# Side-chain changes in a minibinder against photoactive yellow protein

The target is photoactive yellow protein from Sphaerotilaceae.

Target sequence: MTATQLNALAFDQPELLSALDGLDDAALDEVSFGVIGFDAEGVVRRYNSTESRLAGLRPERVLGLQFFGVVSQCMNNYLVAQRFEDCLAQGEPLDAMLDYVLTLRMKPTKVKMRLLSHPAHDMRYICILR

Starting binder sequence: MTELEKAVAEAYEAYRKKGGKVVLNLKKLSDEEVVELQYVMADFFEKIYSQGEDNFSMFLQRDGDDTNLIVSPSSMVLSDESDN

Modelled complex:
Amino acid sequence: MTATQLNALAFDQPELLSALDGLDDAALDEVSFGVIGFDAEGVVRRYNSTESRLAGLRPERVLGLQFFGVVSQCMNNYLVAQRFEDCLAQGEPLDAMLDYVLTLRMKPTKVKMRLLSHPAHDMRYICILR
Amino acid sequence: MTELEKAVAEAYEAYRKKGGKVVLNLKKLSDEEVVELQYVMADFFEKIYSQGEDNFSMFLQRDGDDTNLIVSPSSMVLSDESDN
């Protein structure tokens, strides 16, 4: 996928997980919405520049940390974290879009979130459109 | 005032009195109640924020089958203060 096509990635497009998983970090930084990738243990492995800028956290402060326990405690709940755990336990893919309010450390921010996981992929993603 | 609205107001008042993290256990909520609570919490938080109260976080966290409503100082969450 070319750099021009990466700038055209849509938050609501089908098969977004496969598209994101195929991007190197430089291409991921060109995506217009926030992208966080974490592994099966919940450790952040990908964190694009869009999310870094909008959340006010540098990647080096985030990569290698527990996502739901440390980085984004406001998502450690039934609406977000539990859904990843349930799909993992059942061996089922997750692709859900929901309205959410970010409430950590700053002004409440209404966002759209997309939750992505699949048994064939090691990386799970949360995408945040502000 | 609904029970959920009352719970949010009570959690915030407890936070204000304690001056630190407060955890209010709401027991098991239905899926619909959790969704409603998210909106109630957001509306309440936005009101308080517009009144100049901006150094706290308010969020939901699981506790087994139960839902906890947490009000916490923003200083107890990850930040990147060194970079401005």

Nothing here is measured experimentally: the structures and the effects on binding are all computational predictions.

## The second helix and second strand

The first candidate carries F45Y, in the binder's second helix, and its predicted binding stays level. Neither it nor the starting design settles into a reliable position on the target, so there are no contacts to interpret. The starting design remains the incumbent, the best design so far and the one on which the next change is made.

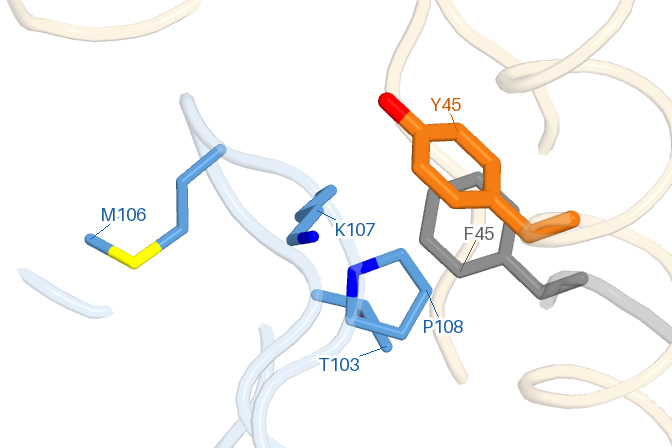
F45Y with target Thr103, Met106, Lys107 and Pro108, showing the old side chain in gray, the new one in orange and the target's residues in blue. Each close-up shows one of several predicted models, with close polar atoms joined by dashes; the discussion ignores those that don't recur across predictions.

Applied to the binder's second strand, L60H is predicted to benefit binding. The complex now has a defined arrangement, with His60 against target Asn77 and Leu79. An imidazole offers polar edges and a flat face, which plausibly suits this pairing of an amide and a hydrocarbon better than leucine does. This candidate becomes the incumbent.

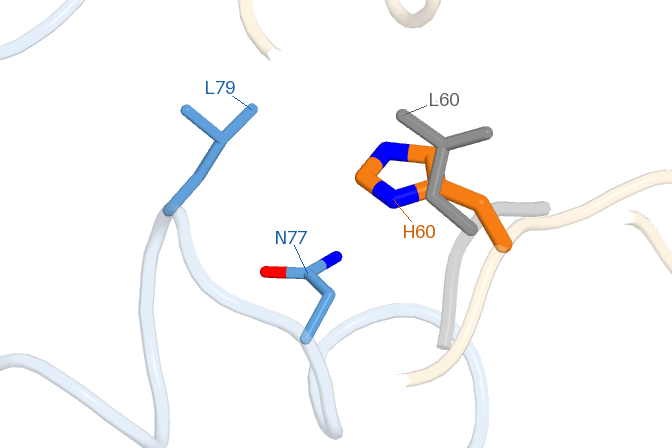
L60H with target Asn77 and Leu79.

Computed affinity after Y39H, in the second helix, is essentially unchanged. The binder's Tyr39 only grazes target Asp99, and the shorter histidine finds no lasting partner, so there seems to be little to lose. The incumbent keeps its tyrosine.

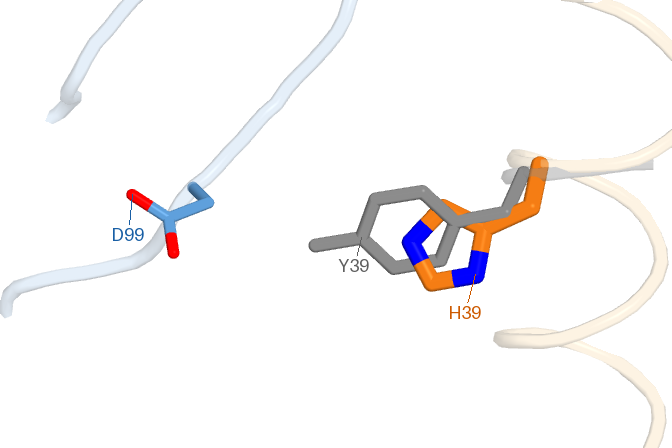
Y39H with target Asp99.

With F45Y introduced again, now alongside His60, predicted affinity holds steady. The binder's Phe45 rests on target Thr103 and Pro108. Tyrosine keeps that packing and adds hydrogen bonds to the backbone of target Thr103 and Met106. A hydroxyl has to shed water to make such bonds, and that cost may cancel the gain. The change is not kept.

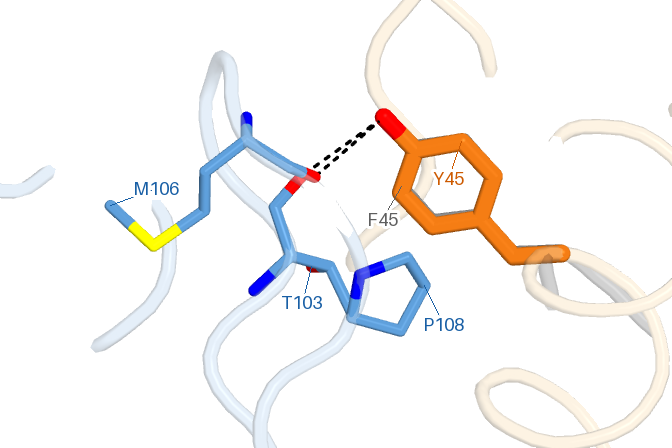
F45Y with target Thr103, Met106 and Pro108.

## Charged contacts on the tail and strand

As I read the prediction, D80W, in the binder's C-terminal loop, is a loss for binding. Asp80 lies against target Leu57 and Arg58, forming a salt bridge with the arginine and a hydrogen bond to its backbone. With tryptophan, the binder can no longer be placed with confidence. I suspect the bulky indole is hard to accommodate here, though without a dependable structure that is only an inference. Asp80 stays.

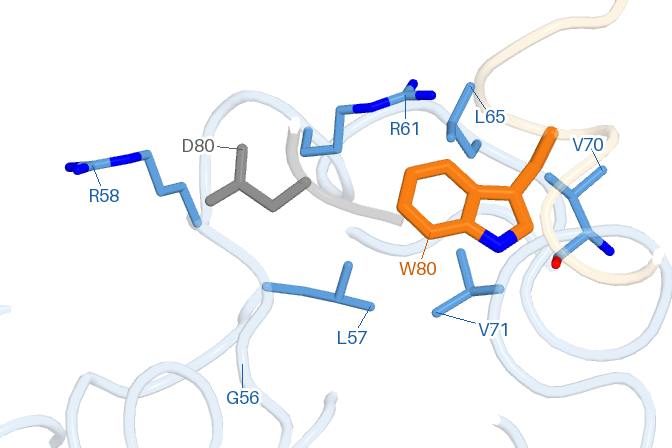
D80W laid onto the earlier design's pose, with target residues including Leu57, Arg58 and Arg61.

All told, the R62V candidate is expected to bind more weakly. From the binder's second strand, Arg62 pairs backbone to backbone with target Asn76, hydrogen bonds to Asn76 and Gln82, lies along Asn77, Tyr78 and Ala81, and forms a salt bridge with Glu85. The valine version has no trustworthy binding mode, probably because a short, branched hydrocarbon supplies neither the reach nor the charge. The incumbent stands.

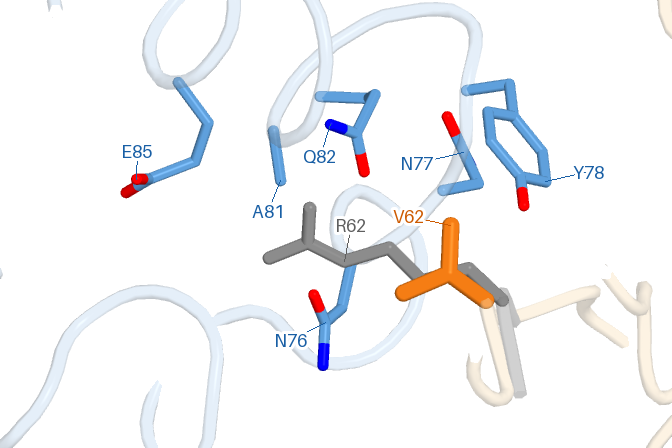
R62V with target Asn76, Asn77, Tyr78, Ala81, Gln82 and Glu85.

## Around target Tyr78 and Leu79, and along the binder's tail

Given V34N, in the binder's second helix, predicted binding rises. Val34 contacts target Leu79, whereas asparagine leans on the neighboring Tyr78. No new hydrogen bond appears, so the contacts alone do not explain the gain; perhaps the site is partly exposed to water and more comfortable with an amide. Asn34 joins His60 in the new incumbent.

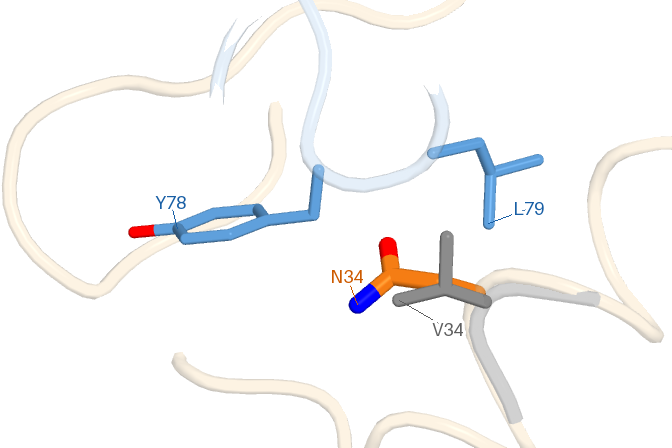
V34N with target Tyr78 and Leu79.

Applied together, D66N+L78P are predicted to be detrimental. Binder position 66, in the third strand, only brushes target Tyr78 with either side chain. In the tail, the binder's Leu78 nestles among target Leu57, Arg61, Leu65 and Val71, while proline merely skims Gln73 and Arg105. Binder Gln61 also loses its packing against target Asn76. Vacating that largely hydrophobic patch looks the likelier cause, but the changes are not tested separately. Neither is kept.

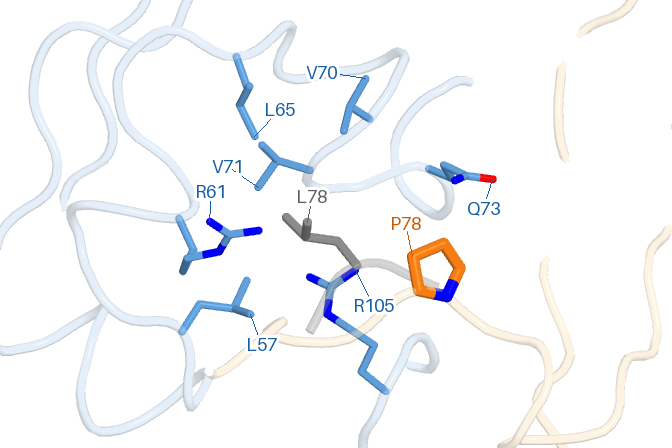
L78P with target residues including Leu57, Arg61, Leu65 and Val71.

Modelled affinity after N34Q is about the same. The longer glutamine reaches both Tyr78 and Leu79 of the target. Elsewhere, binder Met41 meets target Thr103, and binder Asp83 forms a salt bridge with target Arg61. These additions bring no clear advantage, and either amide appears to serve at position 34. The incumbent retains asparagine.

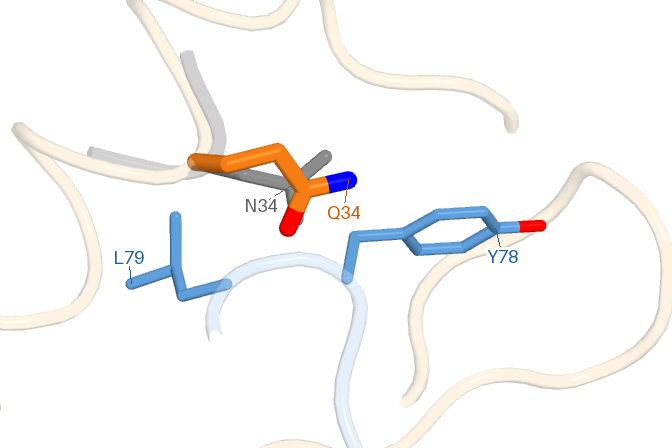
N34Q with target Tyr78 and Leu79.

With D65N introduced in the loop after the binder's second strand, computed affinity holds steady. Aspartate and asparagine both make only glancing contact with target Tyr78, which suggests that the negative charge matters little here. The change is set aside.

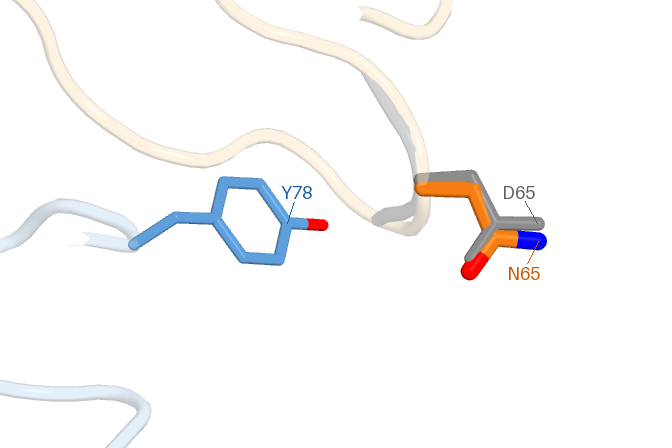
D65N with target Tyr78.

## The helix face and the strands beside it

The way I see it, Y39R is a non-event for predicted binding. One might expect an arginine on the binder to pair with target Asp99, which the tyrosine just reaches, but it makes no persistent contact with the target. A backbone hydrogen bond appears between binder Leu78 and target Arg105 without shifting the outcome. Tyr39 stays, although like the histidine result this suggests a tolerant position.

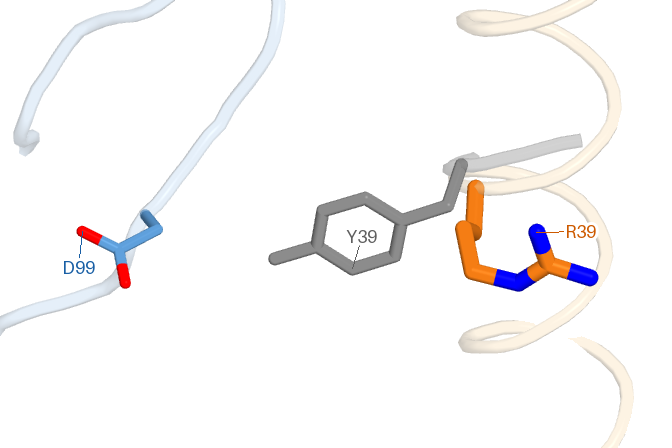
Y39R with target Asp99.

Taken as a whole, the Y49F+H60G candidate is predicted to bind more weakly. On the binder's helix, Tyr49 covers target Lys107 and Pro108, while phenylalanine keeps only Lys107. On the strand, glycine trades the packing of His60 against target Asn77 and Leu79 for faint contacts with Gln73, Cys74, Asn76 and Asn77. Binder Ser57 also comes off target Leu104, and binder Gln61 loses its hydrogen bond to the backbone of target Gln73. Glycine may loosen the strand, but either change could contribute, and both are dropped.

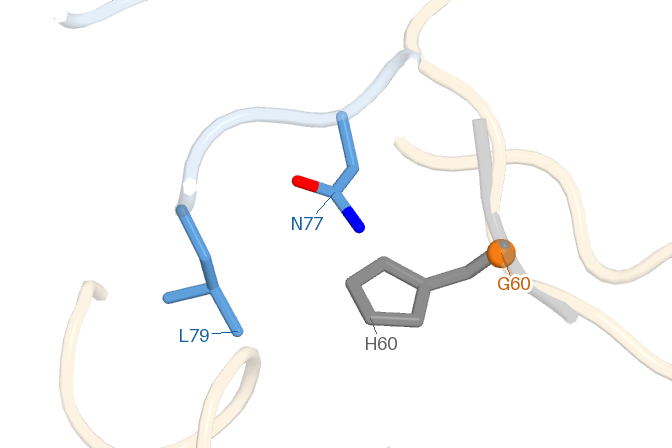
H60G with target Asn77 and Leu79.

Given H60P alone, predicted binding drops. Proline still touches target Asn77 but not Leu79, which binder Asn34 picks up. Binder Gln61 loses its hold on target Gln73 and Asn76, and binder Tyr49 leaves target Pro108. Proline lacks a backbone NH and fits poorly in most strands, so distortion may compound the loss of the imidazole. His60 remains.

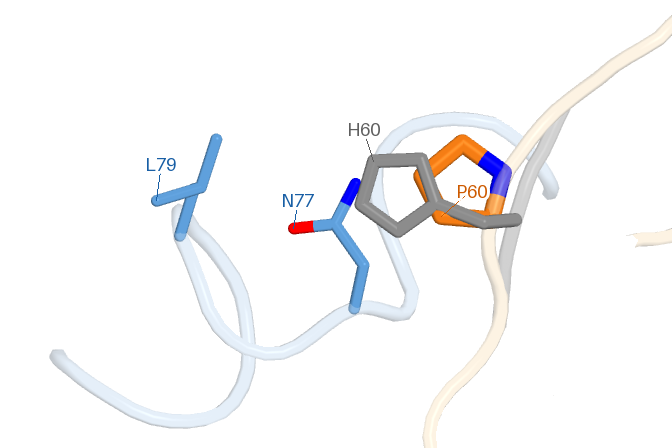
H60P with target Asn77 and Leu79.

Applied to the binder's third strand, D66Y is predicted to be neutral. Despite its size, the new ring stays at the fringe of target Tyr78, just as aspartate does. The salt bridge between binder Asp83 and target Arg61 turns up again, once more without evident benefit. The incumbent is unchanged.

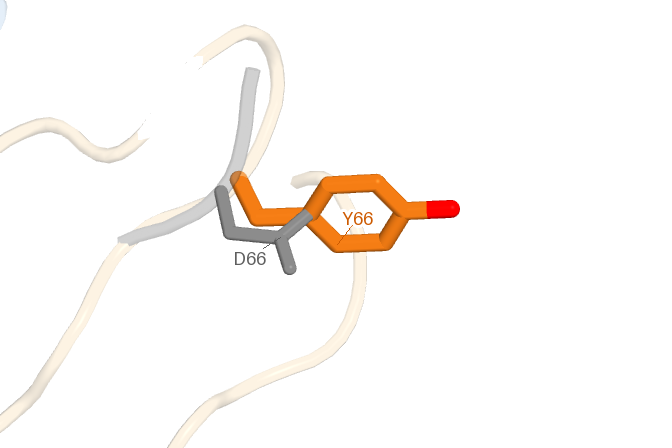
D66Y, with no target residue close enough to be drawn.

Predicted affinity after F45M is improved. Methionine sits on the same target residues as phenylalanine, Thr103 and Pro108, and the differences lie further along the binder's helix: Gln38 gains target Val101, Ala42 gains target Pro108, and Asn34 moves from target Tyr78 to Leu79. My inference is that removing a broad, rigid ring lets the helix seat more comfortably. Met45 is carried forward in the new incumbent.

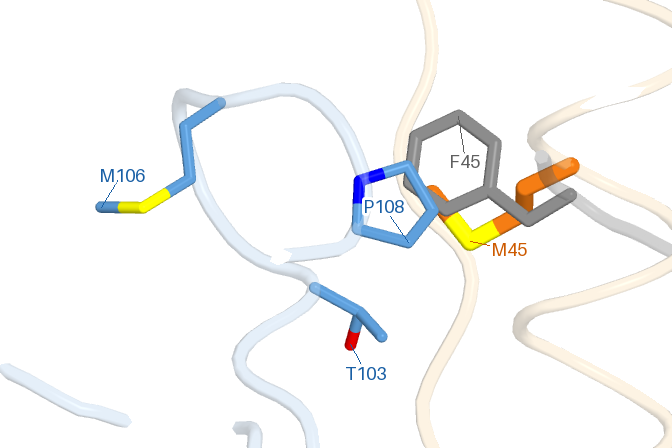
F45M with target Thr103, Met106 and Pro108.

With R62K introduced on the binder's second strand, modelled affinity holds steady. Lysine preserves the backbone pairing with target Asn76, the packing along Asn77, Tyr78 and Gln82, and the salt bridge to Glu85. It gives up the side-chain hydrogen bonds and the Ala81 contact, and binder Val77 leaves target Arg105. Set beside the valine result, this suggests that length and positive charge matter more than the guanidinium group itself. The incumbent keeps Arg62.

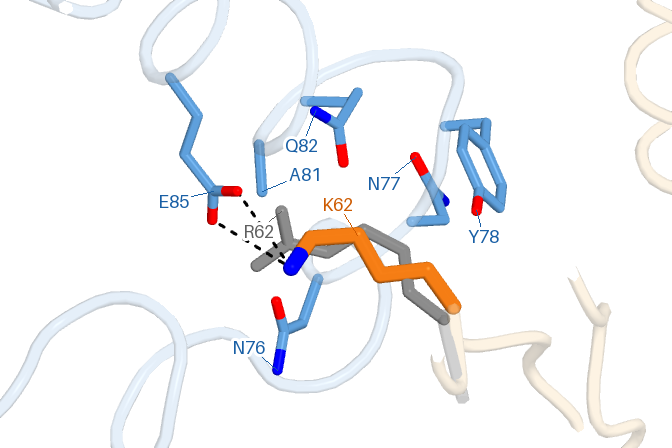
R62K with target Asn76, Asn77, Tyr78, Ala81, Gln82 and Glu85.

All told, the M45T candidate is expected to bind much as the incumbent does. Threonine holds on to target Pro108 but not Thr103, and binder Gln38 no longer rests on target Val101, so neither lost contact seems essential. That fits the idea that position 45 benefits more from shedding the aromatic ring than from anything peculiar to methionine. Met45 stays.

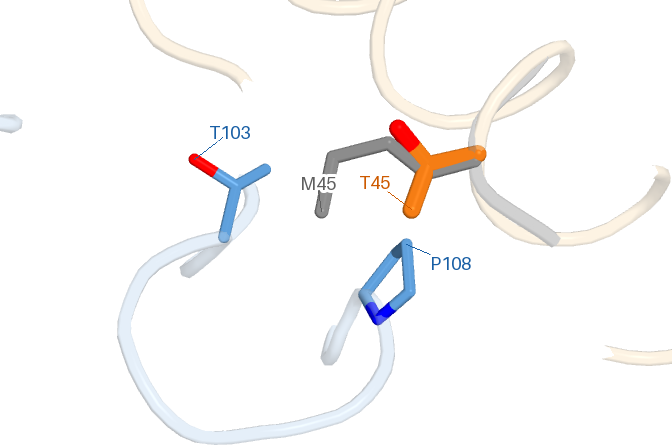
M45T with target Thr103 and Pro108.

## The binder's loops

Given D65G+S74K, predicted binding rises. Where binder Asp65 only grazes target Tyr78, Gly65 and its neighbor Asp66 make backbone hydrogen bonds to it, replacing the one from binder Gly64. In the other loop, Ser74 has no stable partner, and lysine lightly brushes target Leu104, Arg105 and Met106. Glycine's backbone freedom may let the turn fit Tyr78 better, but the credit cannot be divided between the changes. Both enter the incumbent.

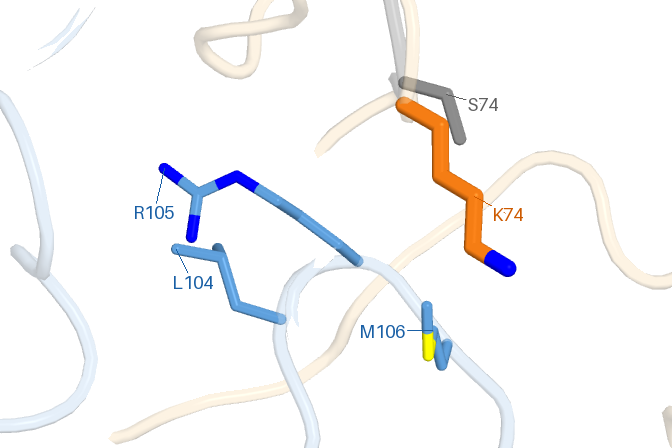
S74K with target Leu104, Arg105 and Met106.

Applied to the binder's tail, D80S is predicted to be neutral. Serine gives up aspartate's packing, its hydrogen bond and its salt bridge with target Arg58, leaving only slight contact with target Gly56, Leu57 and Arg61. The charge pair therefore looks dispensable, and the trouble with tryptophan more likely comes from bulk. The incumbent keeps Asp80.

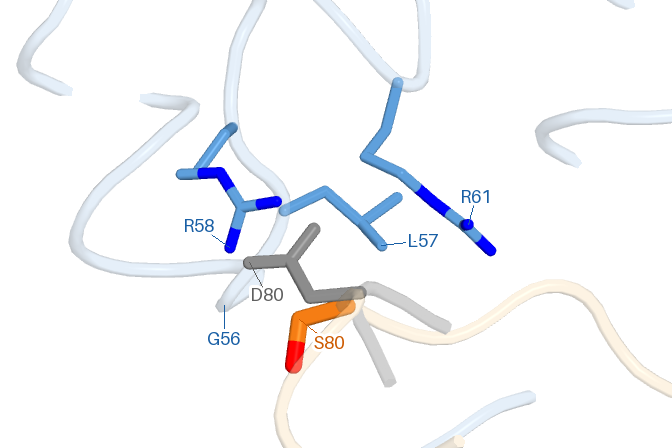
D80S with target Gly56, Leu57, Arg58 and Arg61.

## The whole interface

The best design overall carries V34N+F45M+L60H+D65G+S74K. It is predicted to bind far better than the starting design, and its interface is modelled with confidence.

Final binder sequence: MTELEKAVAEAYEAYRKKGGKVVLNLKKLSDEENVELQYVMADFMEKIYSQGEDNFSMFHQRDGGDTNLIVSPKSMVLSDESDN

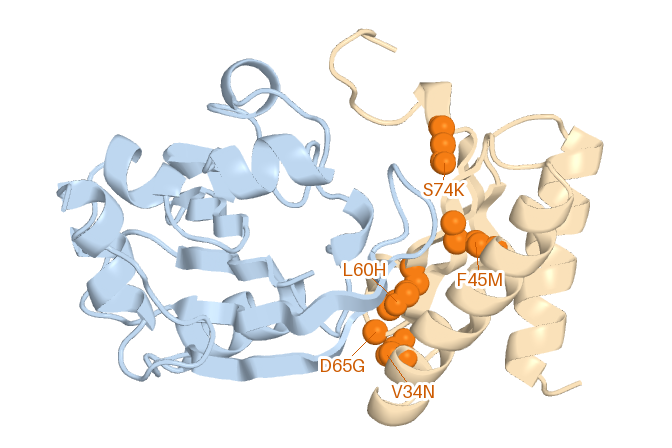
The final complex, with the target in pale blue, the binder in pale orange and the side chains that differ from the start as orange spheres.

The predictions favor a binder whose second strand runs along the target from Gln73 to Leu79. Histidine is the best residue tried at binder position 60, facing target Asn77 and Leu79. Position 62 calls for a long, positive side chain, arginine or lysine, that reaches target Glu85. Binder Ser57, Met58, Phe59 and Gln61 extend the strand's contacts, including to target Thr103 and Leu104, although their own preferences are untested.

On the binder's helix, the models prefer an amide to valine at position 34, beside target Tyr78 and Leu79. At position 45, over target Pro108, they prefer methionine to an aromatic ring, with threonine doing about as well. Binder Gln38, Ala42, Glu46 and Tyr49 fill out this face, while position 39 tolerates the substitutions tried.

In the binder's loops, Gly65 and Lys74 are favored as a pair. Leu78 is probably worth keeping against target Leu65 and Val71, and position 80 suits a small polar residue, charged or not. The predictions argue against proline at 60, valine at 62 and tryptophan at 80, and less directly against glycine at 60 and proline at 78, each seen only alongside another change. An extra hydrogen bond or peripheral salt bridge often makes no difference, so what they seem to favor most is a well-seated strand and helix, with side chains sized to the surface they cover.